Single replacements in a nanobody directed at a SnoaL-like protein

The target is a bacterial protein containing a SnoaL-like domain.

Target sequence: MIGALVAKKALADSFDALNRHDLPRFMAAWRDDGVFIYPGEIPESGTFQGKSAVEGWFRRFFEQFPTIQFDVRDICVRNIFDVAGNNVVAVHWNIQLTNREGRVGQNSGVTVVSIARGKVLLVKDFIFDLGGNFRRNWSAP

Starting nanobody: QVQLQESGGGLVQAGGSLRLSCAVSGITVSTSHLYWYRQAPGKQRELVAIINISGYTFYADSAKGRFTISRDNTKNTVYLQMDNLKPEDTAVYYCNALKKSDRYWGQGTQVTVSS

This is the structural model for those sequences.
Amino acid sequence: MIGALVAKKALADSFDALNRHDLPRFMAAWRDDGVFIYPGEIPESGTFQGKSAVEGWFRRFFEQFPTIQFDVRDICVRNIFDVAGNNVVAVHWNIQLTNREGRVGQNSGVTVVSIARGKVLLVKDFIFDLGGNFRRNWSAP
Amino acid sequence: QVQLQESGGGLVQAGGSLRLSCAVSGITVSTSHLYWYRQAPGKQRELVAIINISGYTFYADSAKGRFTISRDNTKNTVYLQMDNLKPEDTAVYYCNALKKSDRYWGQGTQVTVSS
């Protein structure tokens, strides 16, 4: 069951797992057939199909950024009366990062999450600043 | 009011050791990302070490193998153990904390390594 309150709690818990570098807890919410889509024009950008590929992407994310601090601003739920565990949730966030070079970066975005039968099926990130600071945070050429 | 107060700096001979402390009040170290930075005269401030909220540690290449960051949650204190010190480690060392979106700096403690 993913009603509005449960969905908000579940998404807040997922972002807390990212803040803590808790990869097992973060991945436990994902379906085996889950898909992650990351924007931009860097090697880490693209579509990552399947739970194993998604886990690899987030492991790379944790390795690049010793500090990850999401600040969740808003959680919007498409179907507040859902009982089947099928929903869409939009999460508006700010982030502070410290990368492996010691660079402190800031950004904001929206993550749209599709949930099927209580687990994460699709995550698409929309990031506000994909410019030079975004590339430098990732140590991209 | 959040305060970070560094101590333990001083003059030490090359090859020696120092332990820096950062006493934290107003926030809890166990729920913060914690850092040591340093700045030598005429140089940019650089990252030395990180301990994140889950205890994961990271070290800049210049510190790897010689420096150890740690924390004591009961004393609300962050440490930097510096071993095998070199003259190029001479700098002001700053404690830094990130709690949610708010970043806090200490005033720094001087470390001077003589040859």
């Amino acid at each position: 069951m993913i009603g509005a309150l449960v969905a908000k709690k579940a998404l807040a818990d997922s972002f807390d797992a990212l803040n803590r570098h808790d990869l097992p807890r973060f991945m436990a919410a994902w379906r085996d057939d889950g898909v992650f889509i990351y924007p931009g024009e860097i090697p880490e950008s693209g579509t990552f199909q399947g739970k194993s590929a998604v886990e690899g992407w987030f492991r790379r994310f944790f390795e690049q950024f010793p500090t990850i601090q999401f600040d969740v601003r808003d959680i919007c739920v498409r179907n507040i009366f859902d009982v089947a565990g099928n929903n869409v949730v939009a999460v508006h966030w700010n982030i502070q990062l410290t990368n492996r070079e010691g660079r402190v970066g800031q950004n904001s975005g929206v993550t749209v999450v599709s949930i099927a039968r209580g687990k994460v099926l699709l995550v698409k990130d929309f990031i506000f600043d994909l410019g030079g600071n975004f590339r430098r945070n990732w140590s991209a050429p | 009011q959040v305060q970070l107060q560094e101590s333990g700096g001083g003059l030490v001979q090359a090859g020696g050791s120092l332990r820096l402390s950062c006493a934290v009040s107003g926030i809890t170290v166990s729920t913060s990302h914690l850092y040591w930075y340093r700045q030598a005269p005429g140089k940019q401030r650089e990252l030395v070490a990180i301990i994140n909220i889950s205890g994961y540690t990271f070290y800049a290449d210049s510190a790897k193998g010689r420096f150890t960051i740690s924390r004591d949650n009961t004393k609300n204190t962050v440490y930097l153990q510096m071993d095998n010190l070199k003259p190029e480690d001479t700098a002001v060392y700053y404690c830094n904390a990130l709690k949610k979106s708010d970043r806090y700096w200490g005033q720094g403690t001087q470390v001077t390594v003589s040859s």

The site spans target strand residues T67, I68, Q69, D71, Q96, T98, G102 and V104, loop residues H21, P66 and R100, and helical residues N19 and R20. Numbering is sequential along each chain and follows no antibody scheme. All structures and effects on binding are computed, and none is measured. Each design makes one replacement in the reference, the best binder so far, which is initially the starting nanobody.

The first design, Y35W in CDR1, is predicted to weaken binding greatly. Binder Y35 hydrogen-bonds to target T67 and rests against target T67 and T98, whereas tryptophan yields no reliable model of the complex. The larger ring, which lacks the hydroxyl, probably does not fit here.

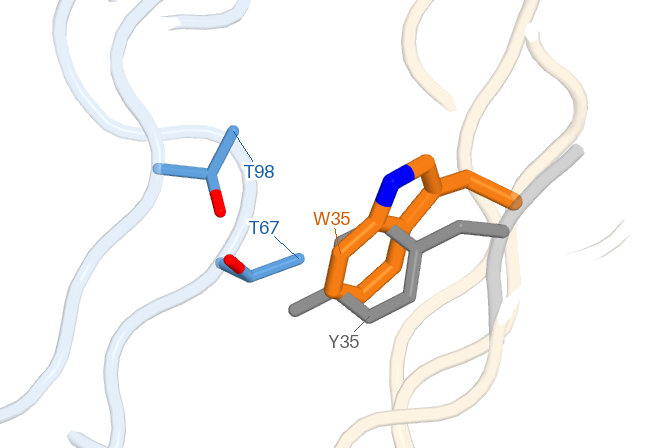
Y35W beside target T67 and T98, with the old side chain gray, the new one orange and target residues blue. The close-ups each come from a single predicted structure, whose polar contacts are dashed; a bond that most other predictions lack is treated as absent in the text.

With K100R in CDR3, computed binding is essentially unchanged. The lysine only grazes target Q69, while the arginine forms a salt bridge with target D71. The pairing brings no evident gain, perhaps because water competes for both charges.

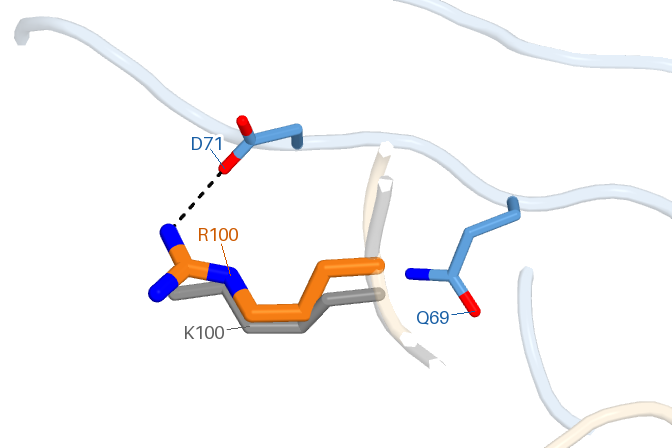
K100R with target Q69 and D71.

F58W in CDR2 comes out behind in the prediction. Binder F58 lies against target P66 and R100, both good partners for an aromatic face. The tryptophan design cannot be placed with confidence, which suggests that the double ring is too bulky.

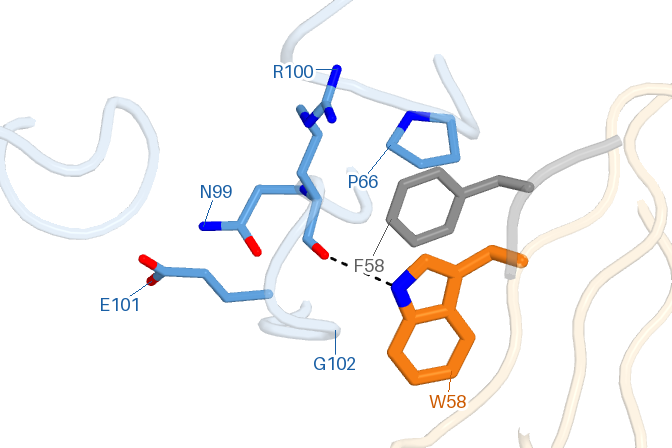
F58W near target P66, R100 and neighboring residues.

S101T in CDR3 leaves predicted affinity about the same. Threonine keeps the backbone hydrogen bond to target Q96 but trades serine's hydrogen bond to target D71 for a packing contact, and binder Y56 gains contact with target H21. The side-chain bond therefore appears dispensable.

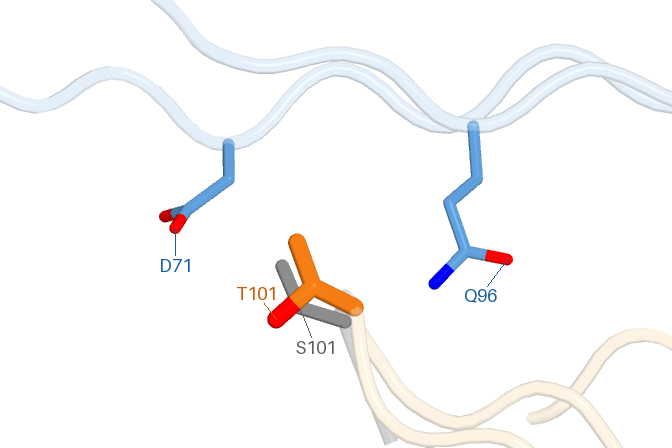
S101T with target D71 and Q96.

F58Y is expected to reduce affinity. Tyrosine retains the packing against target P66 and R100 and adds a hydrogen bond to the backbone of that arginine, while binder K64 is no longer close to its like charge. Both changes look favorable, so the contacts do not explain the loss.

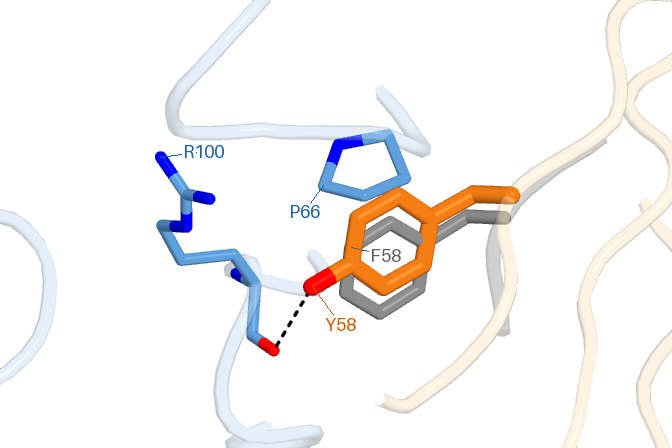
F58Y with target P66 and R100.

Computed binding goes up sharply with S54G in CDR2, and this design becomes the reference. Serine touches target R20 and hydrogen-bonds to its backbone, whereas glycine hardly reaches it. Elsewhere, binder N52 gains a hydrogen bond to the backbone of target P66, and binder Y56 meets target H21. Contacts of binder Y35 with target T98 and binder R103 with target V104 are lost. Glycine's small size and backbone freedom may let the loop settle more favorably.

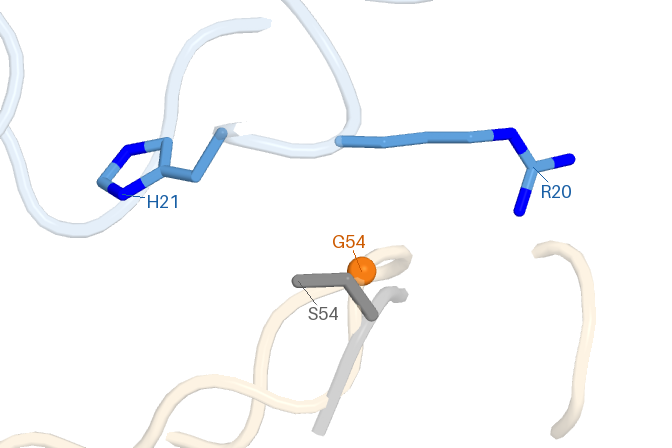
S54G with target R20 and H21.

L98P in CDR3 falls far behind the new reference in the prediction. Leucine lies against target Q69 and Q96, but proline keeps only a marginal contact with Q96. Binder Y35 gains packing and a hydrogen bond at target T98, and binder I50 shifts from that residue to target T67. Proline's constrained backbone and missing amide hydrogen may distort the start of CDR3.

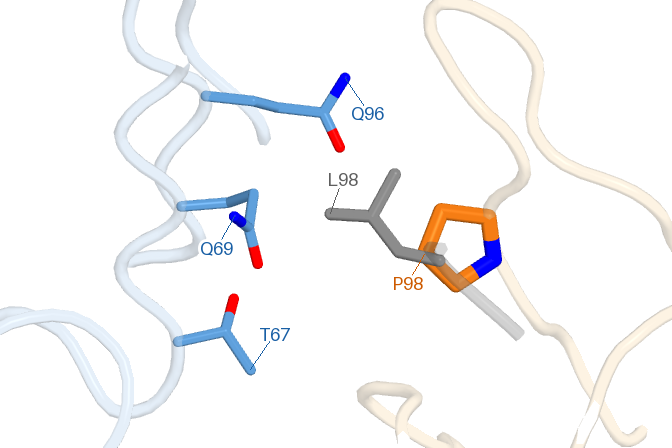
L98P with target T67, Q69 and Q96.

L98F is predicted to weaken binding. Phenylalanine touches target Q69 and Q96 just as leucine does, so the contacts offer no explanation. A broad, rigid ring may fit less comfortably between the glutamines.

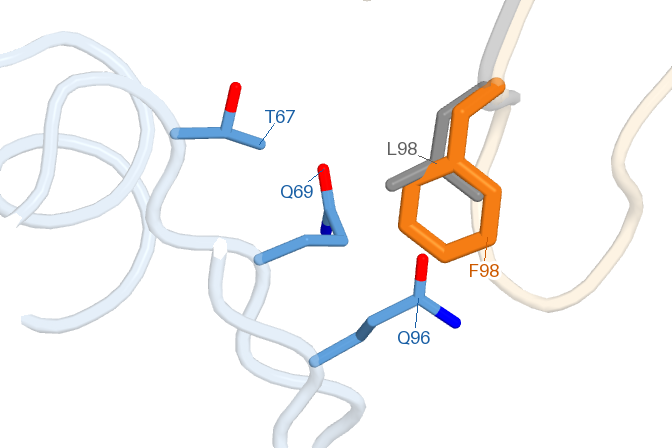
L98F with target T67, Q69 and Q96.

For L98R, computed binding goes down steeply. Arginine gives up target Q69, stays against target Q96 and hydrogen-bonds to target T67 and Q96. Binder Y35 replaces binder I50 against target T98. The new bonds probably fail to repay the cost of confining a charge among neutral residues.

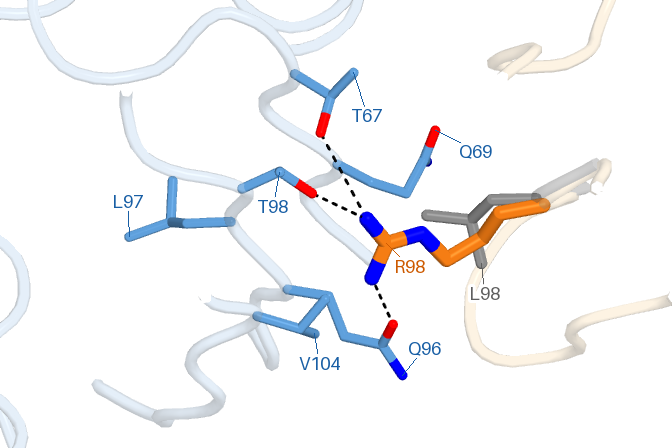
L98R with target T67, Q69, Q96, T98 and V104.

G54H is expected to reduce affinity substantially. Glycine sits in slight contact with target R20, and histidine leaves the complex without a dependable arrangement. Together with the serine result, this suggests that the position has little room for a side chain or needs glycine's flexibility.

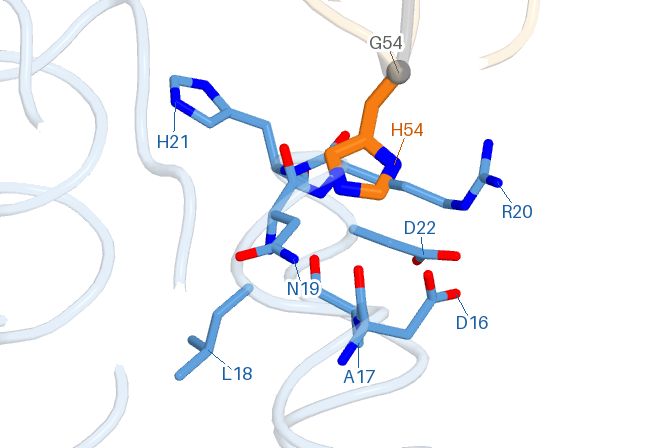
G54H laid onto the earlier design's pose, near target N19, R20 and H21.

The prediction puts Y56L in CDR2 behind the reference. Both side chains touch target H21. Binder Y35 gains packing and a hydrogen bond at target T98, while binder I50 moves from there to target T67. A flat aromatic ring may suit the histidine better than a branched aliphatic group does.

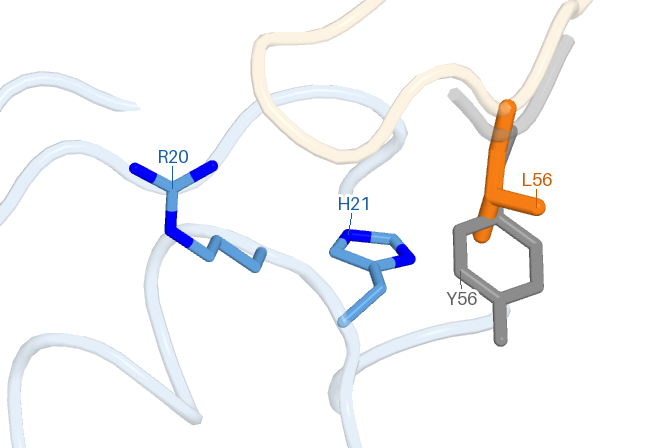
Y56L with target R20 and H21.

I50F in CDR2 brings a large drop in computed binding. Isoleucine fits against target P66 and T98, whereas the phenylalanine design has no well-defined bound position. As at binder position 35, added bulk is a likely cause.

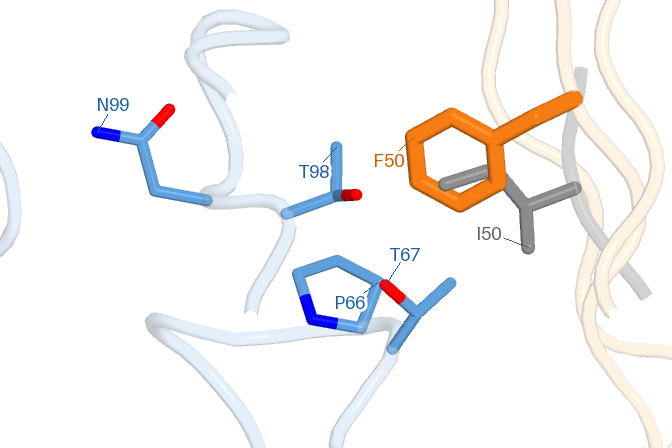
I50F with target P66, T67, T98 and N99.

F58L is predicted to weaken binding markedly. Leucine keeps the contact with target P66 but loses target R100. Since tryptophan and tyrosine also trail phenylalanine, though by less, the position appears to favor an aromatic ring, and specifically a small, unsubstituted one.

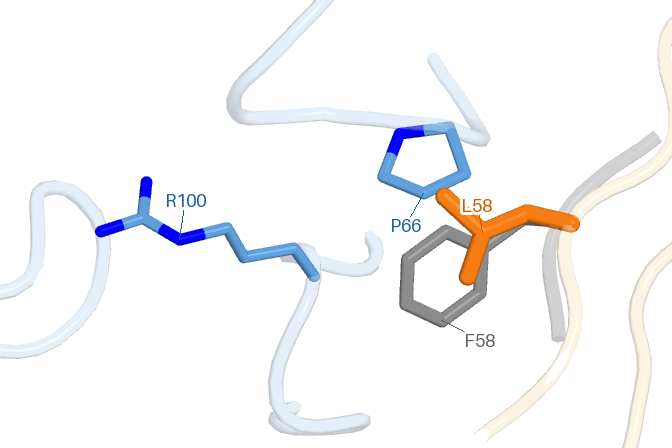
F58L with target P66 and R100.

L98T comes out level with the reference in the prediction and is not carried forward. Threonine loses target Q69 and only brushes target Q96. Binder Y35 gains packing and a hydrogen bond at target T98, which binder I50 leaves. Proline changes the contacts similarly with a far poorer result, so leucine's packing seems to matter less than avoiding a ring or a long, charged side chain.

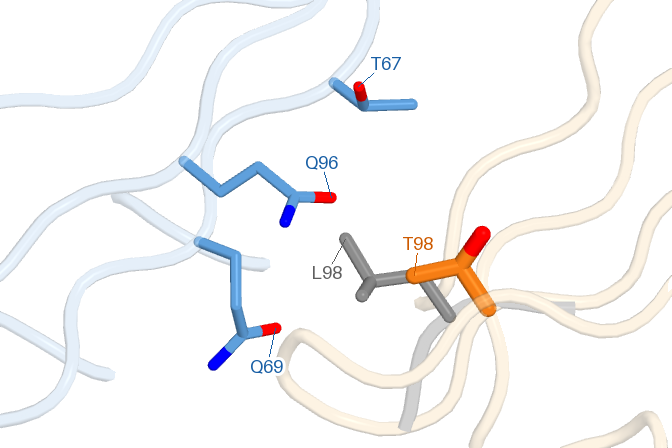
L98T with target T67, Q69 and Q96.

With H33M in CDR1, computed binding goes down by a wide margin. Histidine lies on target T67 and Q69 and hydrogen-bonds to Q69 and to the backbone of target I68. Methionine gives no trustworthy complex, plausibly because it cannot supply these bonds along the polar strand.

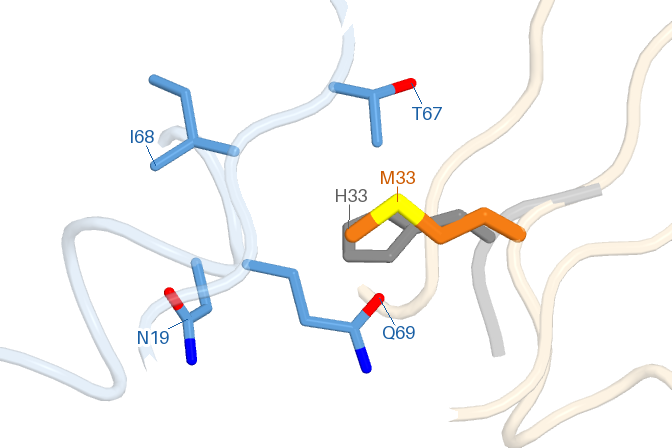
H33M with target N19, T67, I68 and Q69.

N52D in CDR2 is expected to reduce affinity strongly. Asparagine hydrogen-bonds to the backbone of target P66. The aspartate design docks differently, with the new residue forming a salt bridge to target R31 and lying near the like charge of target D33. Aspartate cannot donate a hydrogen bond to a backbone carbonyl, which may destabilize the original arrangement.

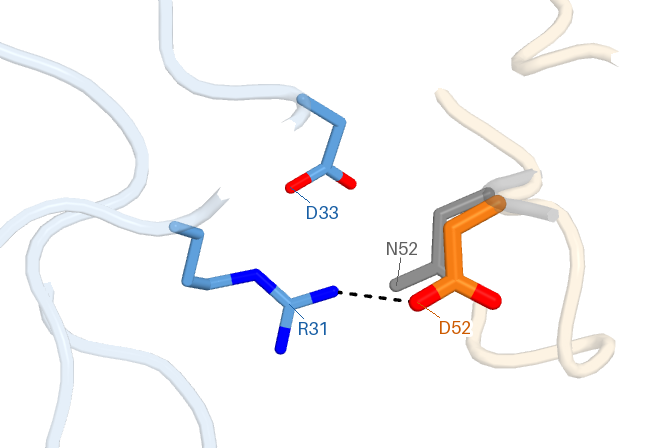
N52D near target R31 and D33, with the old binder laid onto the new pose.

I53L in CDR2 is predicted to strengthen binding and becomes the reference. Both isomers rest against target N19 and R20, so the contacts alone do not account for the gain. Leucine branches farther from the backbone and may fit this helical surface more easily.

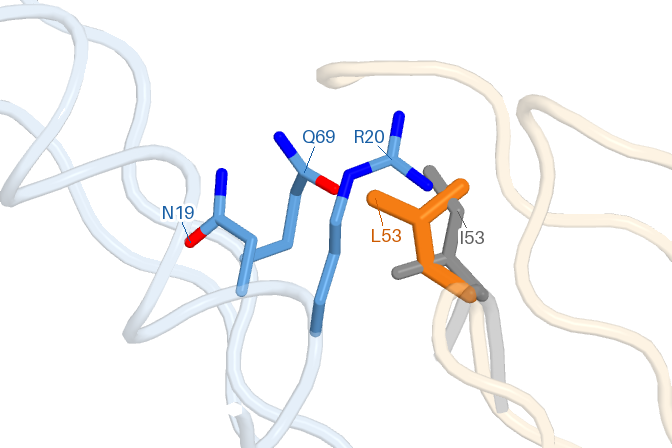
I53L with target N19, R20 and Q69.

L98R, made in this reference, comes out far behind in the prediction. Arginine leaves target Q69 and both touches and hydrogen-bonds to target Q96. Binder I50 loses target T98, and binder S101 loses its hydrogen bond to target D71. The repeated result supports the inference that a long, charged side chain is unsuitable here.

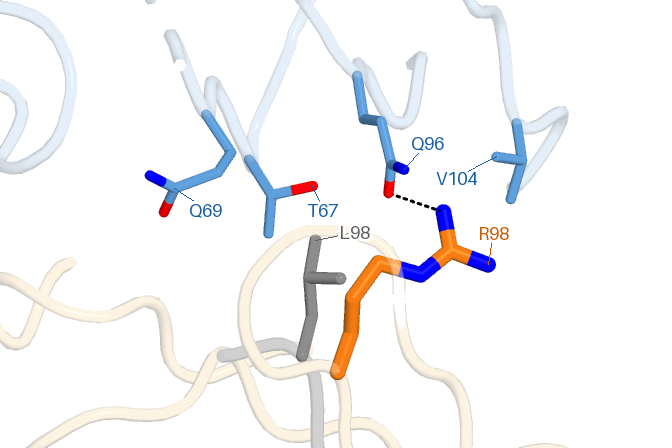
L98R with target T67, Q69, Q96 and V104.

The best design overall carries S54G and I53L. It comes out far ahead of the starting nanobody in the prediction, and its interface is modelled with confidence.

Final nanobody: QVQLQESGGGLVQAGGSLRLSCAVSGITVSTSHLYWYRQAPGKQRELVAIINLGGYTFYADSAKGRFTISRDNTKNTVYLQMDNLKPEDTAVYYCNALKKSDRYWGQGTQVTVSS

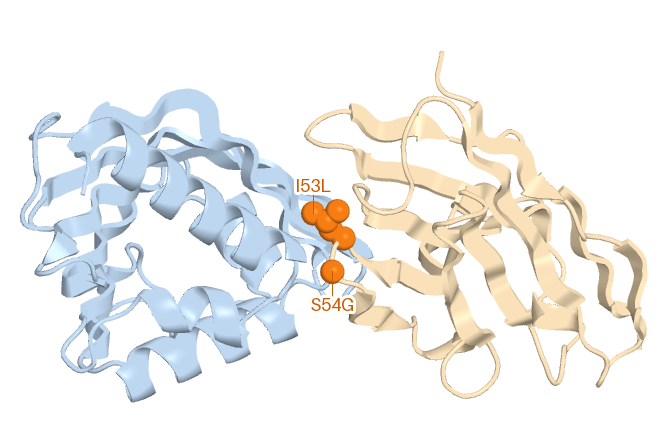
The final complex, with the target pale blue, the binder pale orange and side chains that differ from the start as orange spheres.

The predictions favor a binder that meets the target's T67 to Q69 strand with polar rings, histidine at binder position 33 and tyrosine at 35. Around target P66, they favor a compact isoleucine at binder position 50, a neutral hydrogen-bond donor at 52, tyrosine at 56, which also reaches target H21, and phenylalanine at 58, which also reaches target R100. Beside target N19 and R20, the preferred binder residues are leucine at 53 and glycine at 54. Near target Q96, binder position 98 accepts leucine or threonine, while the replacements tried at binder positions 100 and 101 make little difference.

The changes to avoid in the binder are larger side chains at 35, 50 and 54, loss of the rings at 33 and 56, a negative charge at 52, tryptophan, tyrosine or leucine at 58, and proline, phenylalanine or arginine at 98. On this surface, computed binding appears to depend more on fit than on an added hydrogen bond or salt bridge.